# Building a Two-Helix Minibinder against a Ribosome Silencing Factor

The target is a ribosome silencing factor from an unclassified *Marinicella* bacterium, a member of a protein family that keeps the two ribosomal subunits from joining. The site considered here poses a mixed chemical problem. Helices, strands and loops all contribute to it, and greasy and aromatic side chains sit beside acidic groups and exposed backbone. A binder must cover the first without stranding the second. The binder is a 73-residue minibinder with two helices, called helix 1 and helix 2 below. No laboratory measurement stands behind this account: structures and binding effects alike are computed.

Target sequence: MQKIKQLTEETTKAVHHIILESLEDAKAQEITVLDVSHLTSITDHMIICNGTSARHMHSMAKKVIDAIRESGFHIMTTEGFGSSDWLIVDCGDAVVHIMSKDSRGFYHLEGLWDIKLAAE

Starting design: MKMNRKEKKVRLKNAKELFDKTSDKLIPLIEDAIKNIGDEEKFESLIEFIAFYTRLLKRFAKEIKKLEKELKQ

Structure prediction before any mutation:
């Protein structure tokens, strides 16, 4: 019940922590969390992960959506649900990208946010 | 929370750089879609990626225009 635990609990109630727990429960692979709140106003966290098949990716997205709604947050948009390569769940403060391994390697979304290291 | 003028200039620089990086990713996607028009699954996948990158461009362009207006005042 120390100060460190209180800070951790404060951050675990944020929507991106709820998303991370649901992705882990859904067996998401290669989860990356980017805090972009100090770089741009469009969102606070970008979460990127892999699924192993279209069915797995849709199952992961459904679990994330359900977890967000059950926690009292709302979904702003969902995209790509007709795709086998890329699903997006946008809840405002966090954006979740569920991708196939091939599409993630091709797009390298993480690199977009390394603007302070663009030359390096 | 209100940004001061120096902070707005940093955010503007970031938004322009993000716009440029997003544009650099979009161009080869369009070229690949054209090359793969006969492969329906690959073409449709590329179109969805293009749509995502286009939405990012719009968001960054909006932020650039907003910050440029604020810095002119």
């Amino acid at each position: 019940m120390q100060k460190i635990k209180q800070l951790t609990e404060e951050t675990t109630k944020a929507v991106h922590h709820i998303i991370l727990e649901s992705l882990e429960d859904a067996k998401a692979q290669e989860i990356t969390v980017l805090d972009v709140s100090h770089l741009t106003s469009i969102t606070d966290h970008m979460i990127i992960c892999n699924g192993t098949s279209a069915r797995h990716m849709h199952s992961m997205a459904k679990k994330v959506i359900d977890a967000i709604r059950e926690s009292g947050f709302h979904i702003m948009t969902t995209e790509g649900f007709g795709s086998s390569d890329w699903l997006i769940v946008d809840c405002g403060d966090a954006v979740v990208h569920i991708m196939s391994k091939d599409s993630r390697g091709f797009y390298h979304l993480e690199g977009l946010w390394d603007i302070k290291l663009a030359a390096e | 929370m209100k940004m001061n003028r120096k902070e707005k200039k940093v955010r503007l620089k970031n938004a322009k750089e993000l716009f440029d990086k997003t544009s650099d990713k979009l161009i080869p996607l369009i070229e690949d879609a054209i090359k793969n028009i006969g492969d329906e699954e690959k073409f449709e996948s590329l179109i969805e990626f293009i749509a995502f990158y286009t939405r990012l461009l719009k968001r960054f362009a909006k932020e650039i225009k907003k910050l440029e207006k604020e810095l002119k005042q």

Each variant below is compared with the best design so far, which at first is the starting design. The model does not place that design on the target reliably, so its contacts cannot be listed.

1. The first variant is L18Q + E63R. Leu18 lies in helix 1 and Glu63 in helix 2, and neither has a contact that can be assigned in the starting design. The pair is predicted to weaken binding, so the starting design stands. The variant's placement is also unreliable, and no contacts explain the result. One possible reason is that Gln18 gives up a greasy side chain for a polar one.

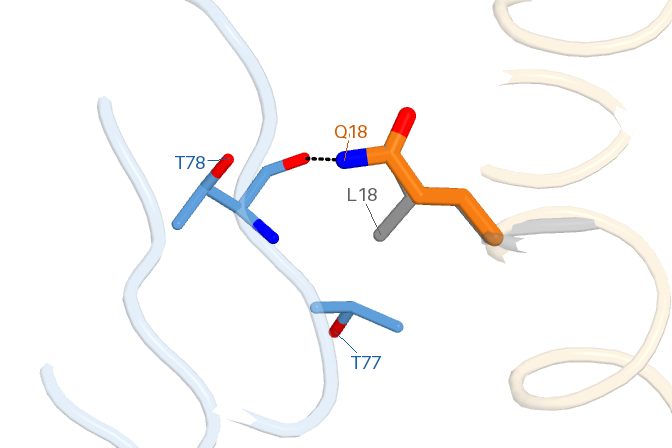
Close-up of L18Q, with the old side chain in gray, the new one in orange and target residues Thr77 and Thr78 in blue. In every panel, a dashed line is a polar contact in that particular model; the text counts only contacts that most of the models share.

2. Next comes S45K + R59N, both in helix 2. The old contacts of Ser45 and Arg59 are again unknown. This variant is predicted to bind worse than the starting design, which is kept. No new contacts can be read with confidence. The loss of positive charge at position 59 may matter, but the added charge at position 45 is an equally open suspect.

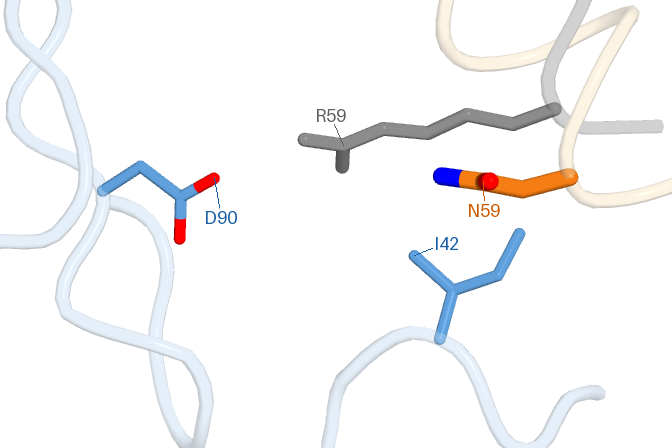
Close-up of R59N, with target residues Ile42 and Asp90.

3. The third variant, L29I + L46V + E63Y, reshapes one greasy residue in helix 1 and another in helix 2, and exchanges an acid for an aromatic ring in helix 2. None of the three old residues has a dependable contact. Binding is predicted to weaken, and the starting design remains the reference. With no trustworthy placement before or after, the contacts cannot say which substitution is responsible.

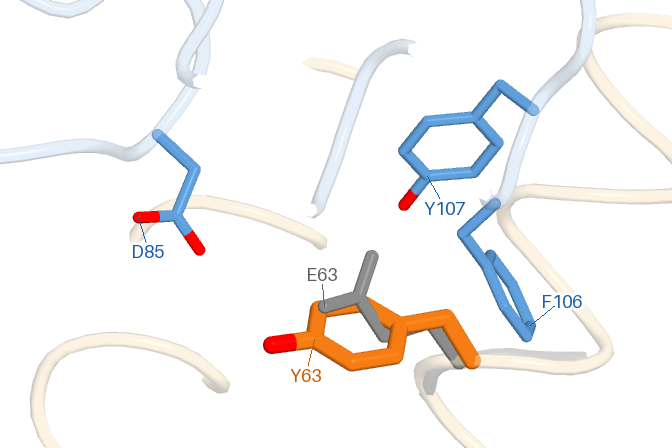
Close-up of E63Y, with target residues Asp85, Phe106 and Tyr107.

4. R11Y + D32K changes two charged residues of helix 1, Arg11 and Asp32, whose earlier contacts are unknown. Predicted binding is about the same, and the variant is not carried forward. Its contacts can be read, however. Tyr11 hydrogen-bonds to the backbone of the target's Ser37 and lies against His38 and Thr40, while Lys32 rests on Phe106. Why these contacts bring no predicted gain is not clear from the model.

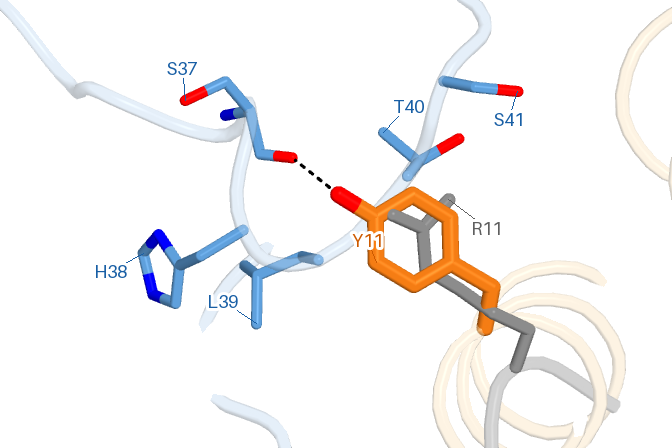
Close-up of R11Y, with target residues Ser37, His38, Leu39, Thr40 and Ser41.

5. F52Y + E63D makes two modest changes in helix 2, again from residues without assignable contacts. The variant is predicted to bind about as well as the starting design, which is retained. The new contacts are no clearer than the old. The small effect is at least compatible with the chemistry: Tyr52 keeps an aromatic ring, and Asp63 keeps a negative charge.

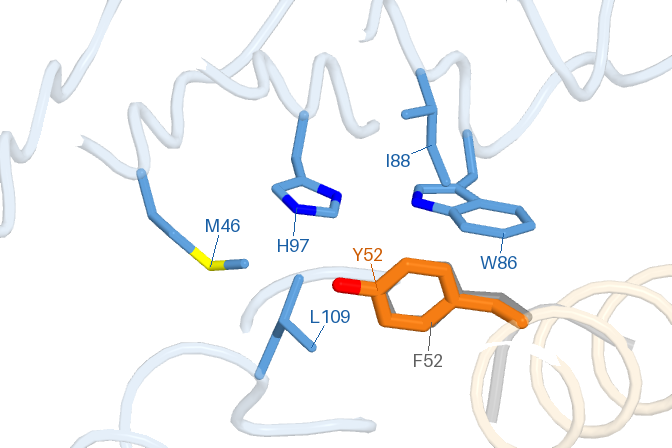
Close-up of F52Y, with target residues Met46, Trp86, Ile88, His97 and Leu109.

6. F49I + F52W alters two aromatic positions in helix 2, starting from Phe49 and Phe52, whose contacts remain unknown. The variant is predicted to bind better and becomes the best design so far. Ile49 now rests on the target's Trp86 and Ile88. Trp52 touches Glu79, Ile88, Val95 and His97, and hydrogen-bonds to Asp90. A likely reason is that Trp52 joins a broad aromatic surface to a polar group, although the share owed to Ile49 is not isolated.

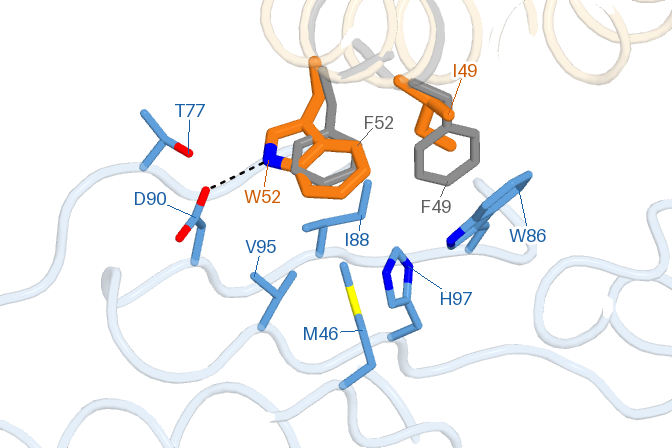
Close-up of F49I and F52W, with target residues Met46, Thr77, Trp86, Ile88, Asp90, Val95 and His97.

7. N14Q + L18I + F60W touches both helices. In the best design so far, Asn14 meets Leu117 on the target, Leu18 meets Thr40 and Trp113, and Phe60 meets Ile42. The triple variant is predicted to bind worse and is set aside. Its placement is uncertain, so none of the three new residues has a contact to report. Changes in side-chain size and shape may disturb the fit, but the culprit cannot be singled out.

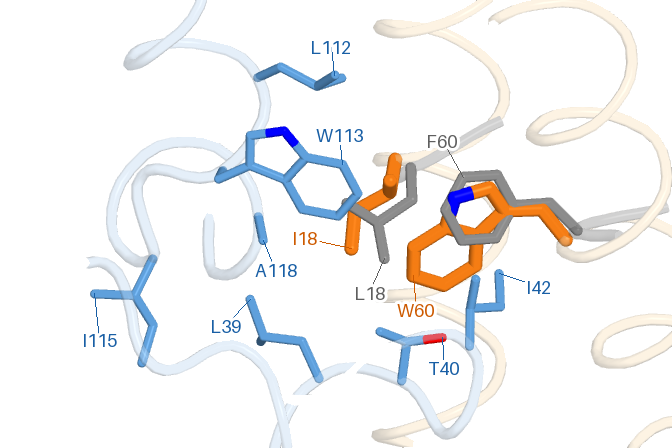
Close-up of L18I and F60W, with target residues Leu39, Thr40, Ile42, Leu112, Trp113, Ile115 and Ala118.

8. The next variant is K25R + Y53K. Lys25, in helix 1, hydrogen-bonds to the backbone of the target's Tyr107 and His108. Tyr53, in helix 2, lies against Trp86 and Leu109. Binding is predicted to weaken greatly, and the best design so far is unchanged. The model no longer places the binder with confidence. A plausible cause is Lys53, which cannot offer Trp86 an aromatic partner, though K25R is not cleared.

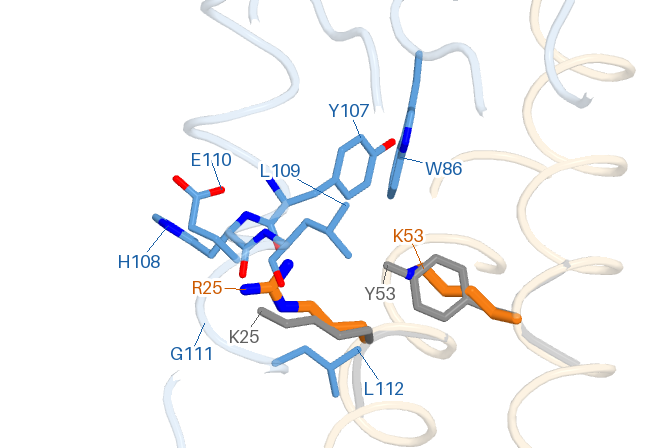
Close-up of K25R and Y53K, with target residues Trp86, Tyr107, His108, Leu109, Glu110, Gly111 and Leu112.

9. K21G + W52Y removes a long side chain from helix 1 and exchanges one aromatic for another in helix 2. Lys21 rests on the target's Ile115, while Trp52 makes the contacts described in paragraph 6. Predicted binding is essentially unchanged, and the substitutions are not adopted. Gly21 only grazes Leu112. Tyr52 keeps the hydrogen bond to Asp90 and the contacts with Glu79 and Ile88, gains Thr77, and loses Val95 and His97. Its remaining ring and polar group may explain why little is lost.

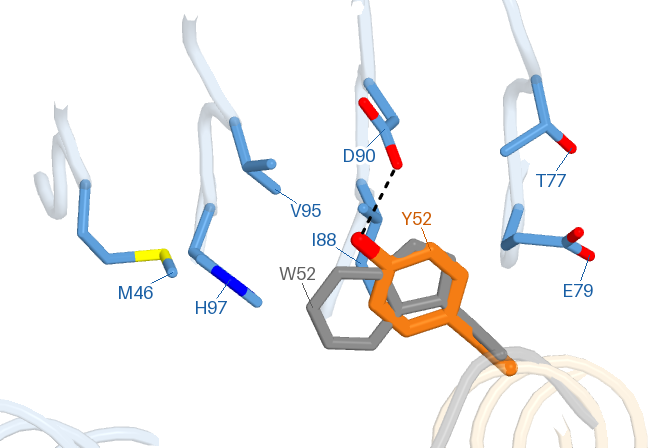
Close-up of W52Y, with target residues Met46, Thr77, Glu79, Ile88, Asp90, Val95 and His97.

10. R11M + A15V + K25I places three greasy residues along helix 1. Arg11 forms a salt bridge with the target's Glu120, Ala15 has no steady contact, and Lys25 hydrogen-bonds to the backbone of Tyr107 and His108. The variant is predicted to bind far better and becomes the best design so far. Met11 and Val15 both rest on Thr40, and Ile25 on Tyr107. Elsewhere, Asn14 and Leu18 reach Leu39, and Pro28 meets Phe106. The added greasy contact probably outweighs the lost polar links, but the three substitutions cannot be ranked.

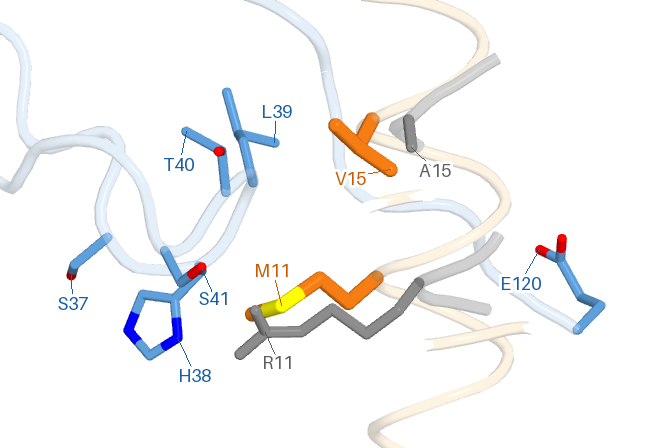
Close-up of R11M and A15V, with target residues Ser37, His38, Leu39, Thr40, Ser41 and Glu120.

11. N14L + W52I puts an aliphatic side chain in each helix. Asn14 now touches the target's Leu39, and Trp52 covers Glu79, Ile88, Asp90, Val95 and His97 while hydrogen-bonding to Asp90. This variant is predicted to bind far worse, so the best design so far is kept. No reliable contacts remain. Ile52 has neither an aromatic ring nor a group to hydrogen-bond with Asp90, a likely part of the cost, although N14L may contribute.

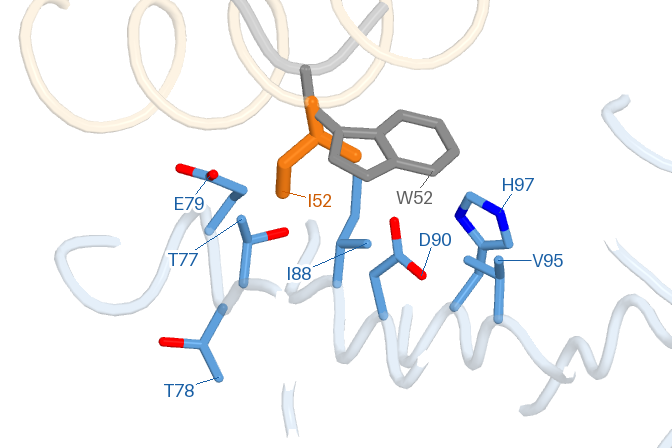
Close-up of W52I, with target residues Thr77, Thr78, Glu79, Ile88, Asp90, Val95 and His97.

12. L18T + R59Q trims a greasy residue and removes a charge. Leu18 touches the target's Leu39, Thr40, Trp113 and Ile115. Arg59 forms a salt bridge with Asp90, lies against Ile42 and hydrogen-bonds to its backbone. The pair is predicted to bind worse and goes no further. Thr18 keeps only Trp113, and Gln59 only Ile42, though the binder's Leu56 also gains Ile42. Smaller greasy contact and a missing salt bridge together offer a reasonable explanation.

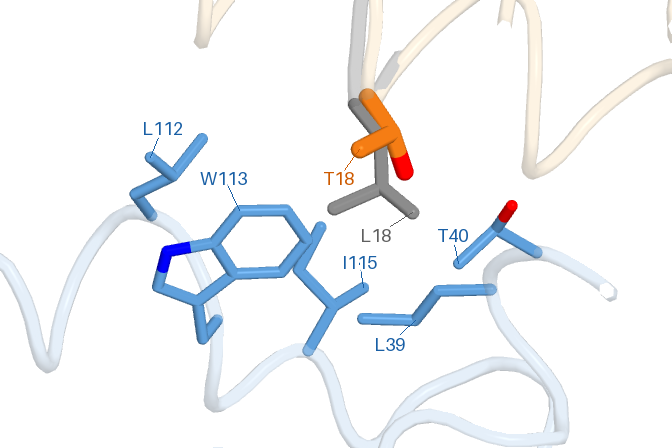
Close-up of L18T, with target residues Leu39, Thr40, Leu112, Trp113 and Ile115.

13. In N14S + E41K, Asn14 of helix 1 rests on the target's Leu39, and Glu41 of helix 2 only skims Gly82. The variant is predicted to strengthen binding and is the new best design so far. Ser14 touches Leu39 and Leu117 and hydrogen-bonds to the backbone of Leu39, which Met11 now reaches too. Lys41 still only skims Gly82. The contacts point to the small, polar Ser14 as the likelier source of the gain, without excluding an effect of the charge change at position 41.

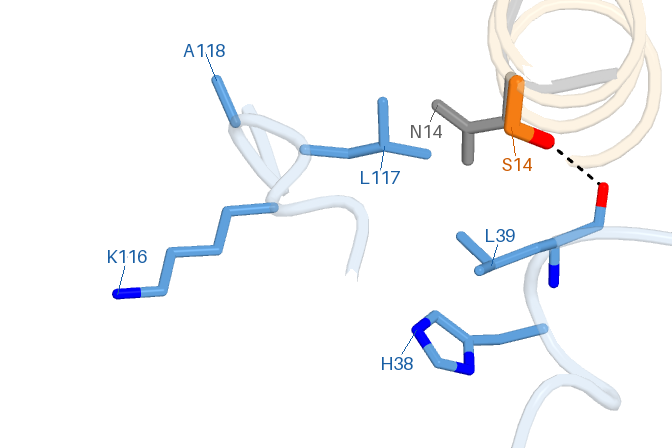
Close-up of N14S, with target residues His38, Leu39, Lys116, Leu117 and Ala118.

14. E17I + I34K works entirely within helix 1. Glu17 rests on the target's Ile115, while Ile34 has no steady contact. The pair is predicted to weaken binding, leaving the best design so far in place. Ile17 still rests on Ile115, and Lys34 still touches nothing steadily. The listed contacts therefore do not explain the loss.

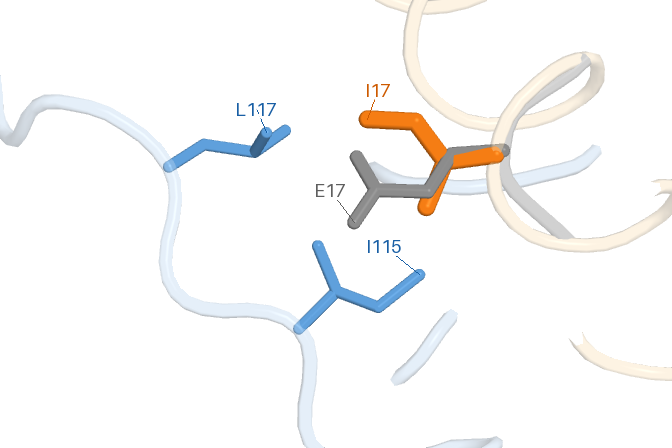
Close-up of E17I, with target residues Ile115 and Leu117.

15. E48D + I49T changes neighbors in helix 2. Glu48 hydrogen-bonds to the backbone of the target's Gly80 but sits close to the like-charged Glu79. Ile49 lies against Glu79, Trp86 and Ile88. The variant is predicted to bind far worse and is rejected. Asp48 loses the hydrogen bond yet keeps the like charge nearby, and Thr49 retains only Trp86. The smaller, more polar Thr49 probably covers this greasy patch less well, but the two effects are not separated.

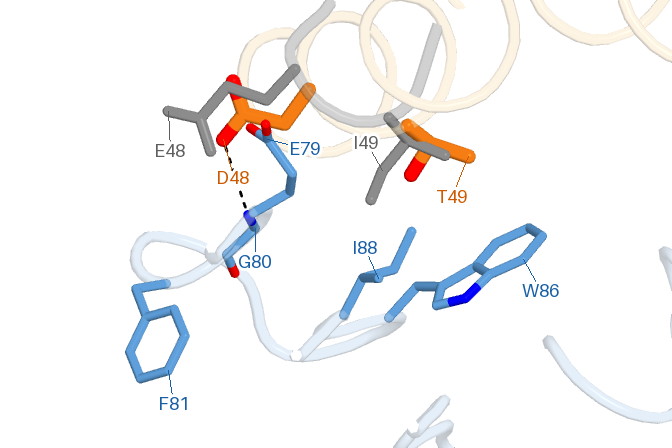
Close-up of E48D and I49T, with target residues Glu79, Gly80, Phe81, Trp86 and Ile88.

16. L18F + I25L + Y53K replaces three residues that all touch the target. Leu18 meets Leu39, Thr40, Trp113 and Ile115; Ile25 meets Tyr107 and Leu112; Tyr53 meets Trp86. A large loss of binding is predicted, and the best design so far stays as it is. The placement becomes unreliable, so the new contacts are unknown. The bulkier Phe18 and the charged Lys53 are both plausible causes.

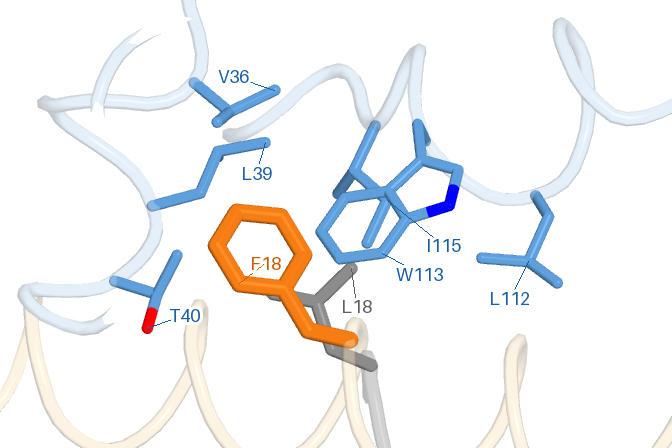
Close-up of L18F, with target residues Val36, Leu39, Thr40, Leu112, Trp113 and Ile115.

17. E48G + F60L reduces two side chains in helix 2. Glu48 has the contacts given in paragraph 15, and Phe60 rests on the target's Thr40, Ile42 and Trp113. The variant is predicted to bind about equally well, and it is not carried forward. Gly48 scarcely meets Glu79, and Leu60 keeps only Ile42. Removing the like charge near Glu79 may offset some lost contact.

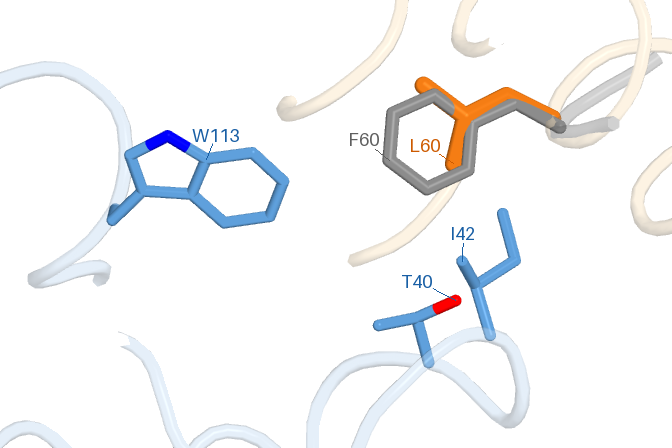
Close-up of F60L, with target residues Thr40, Ile42 and Trp113.

18. M3L + E17I combines a change in the loop before helix 1 with one in the helix itself. Met3 has no steady contact, and Glu17 rests on the target's Ile115. The variant is predicted to bind worse, so neither substitution is kept. Leu3 remains without a steady contact, and Ile17 again rests on Ile115. As in paragraph 14, the contacts leave the loss unexplained.

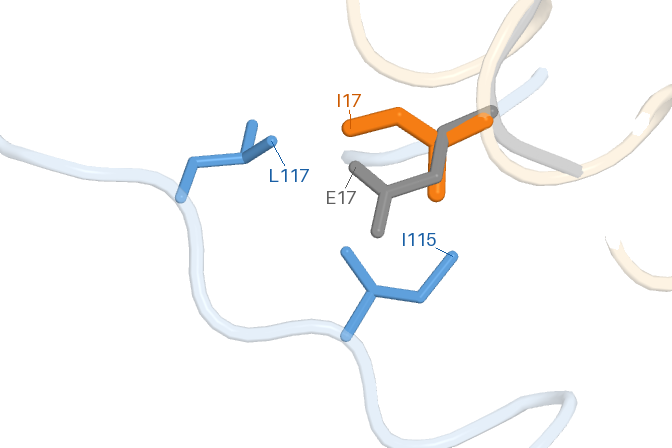
Close-up of E17I, beside the M3L substitution in the same variant, with target residues Ile115 and Leu117.

19. F19Y + D32E changes helix 1 once more. Phe19 has no steady contact with the target, whereas Asp32 hydrogen-bonds to Tyr107. Predicted binding is about the same, and the best design so far is retained. Tyr19 still lacks a steady contact, Glu32 only brushes Tyr107, and the binder's Pro28 loses its contact with that residue. The hydrogen bond from Asp32 may therefore contribute little, though F19Y could mask a cost.

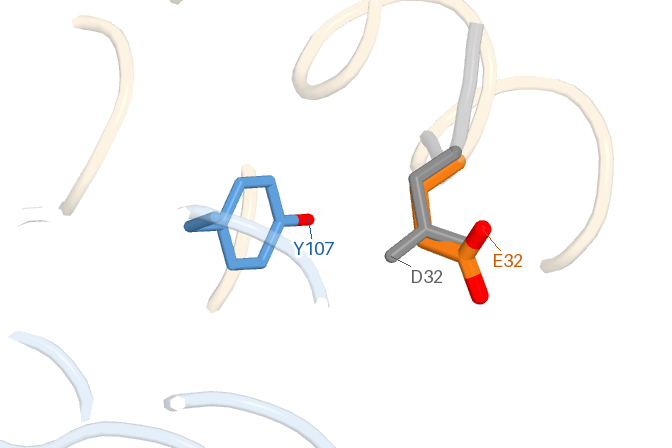
Close-up of D32E, with target residue Tyr107.

The best design overall is the N14S + E41K variant of paragraph 13. Relative to the starting design it carries R11M + N14S + A15V + K25I + E41K + F49I + F52W, and it is predicted to bind far better, with a confidently modelled interface.

Final design: MKMNRKEKKVMLKSVKELFDKTSDILIPLIEDAIKNIGDEKKFESLIEIIAWYTRLLKRFAKEIKKLEKELKQ

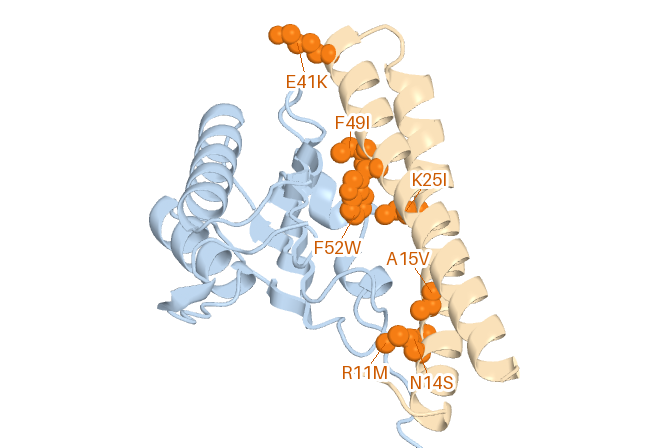
The whole final complex, with the target in pale blue, the binder in pale orange and the side chains that differ from the start as orange spheres.

**What this target wants from a binder**

The predictions favor a greasy face on helix 1. Leu18 is its center, touching the target's Leu39, Thr40, Trp113 and Ile115; Gln, Ile, Thr and Phe there all appear in variants predicted to be weaker, though never alone. Met11, Val15 and Ile25 extend this face toward Thr40 and Tyr107. Position 14 appears to suit a small polar residue: Ser accompanies a gain, while Gln and Leu accompany losses.

On helix 2, the predictions favor an aromatic residue at position 52 that can also hydrogen-bond to Asp90. Trp is the choice in the final design, but Tyr is nearly equal in the one variant that replaces it. Ile49 suits the greasy surface of Trp86 and Ile88, and Tyr53 adds an aromatic contact with Trp86. Arg59 serves Ile42 and its backbone, and Lys42 and Arg55 form modelled salt bridges with the acidic Asp85 and Glu79.

Some positions look more forgiving. Changes at Asp32 have little predicted effect in either variant, and Glu48 and Phe60 can be reduced together at little predicted cost.

The predictions advise against Lys at position 53, an aliphatic residue at 52, Thr at 49 and Ile at 17. Because every variant combines substitutions, each of these remains a strong suspicion rather than an isolated effect.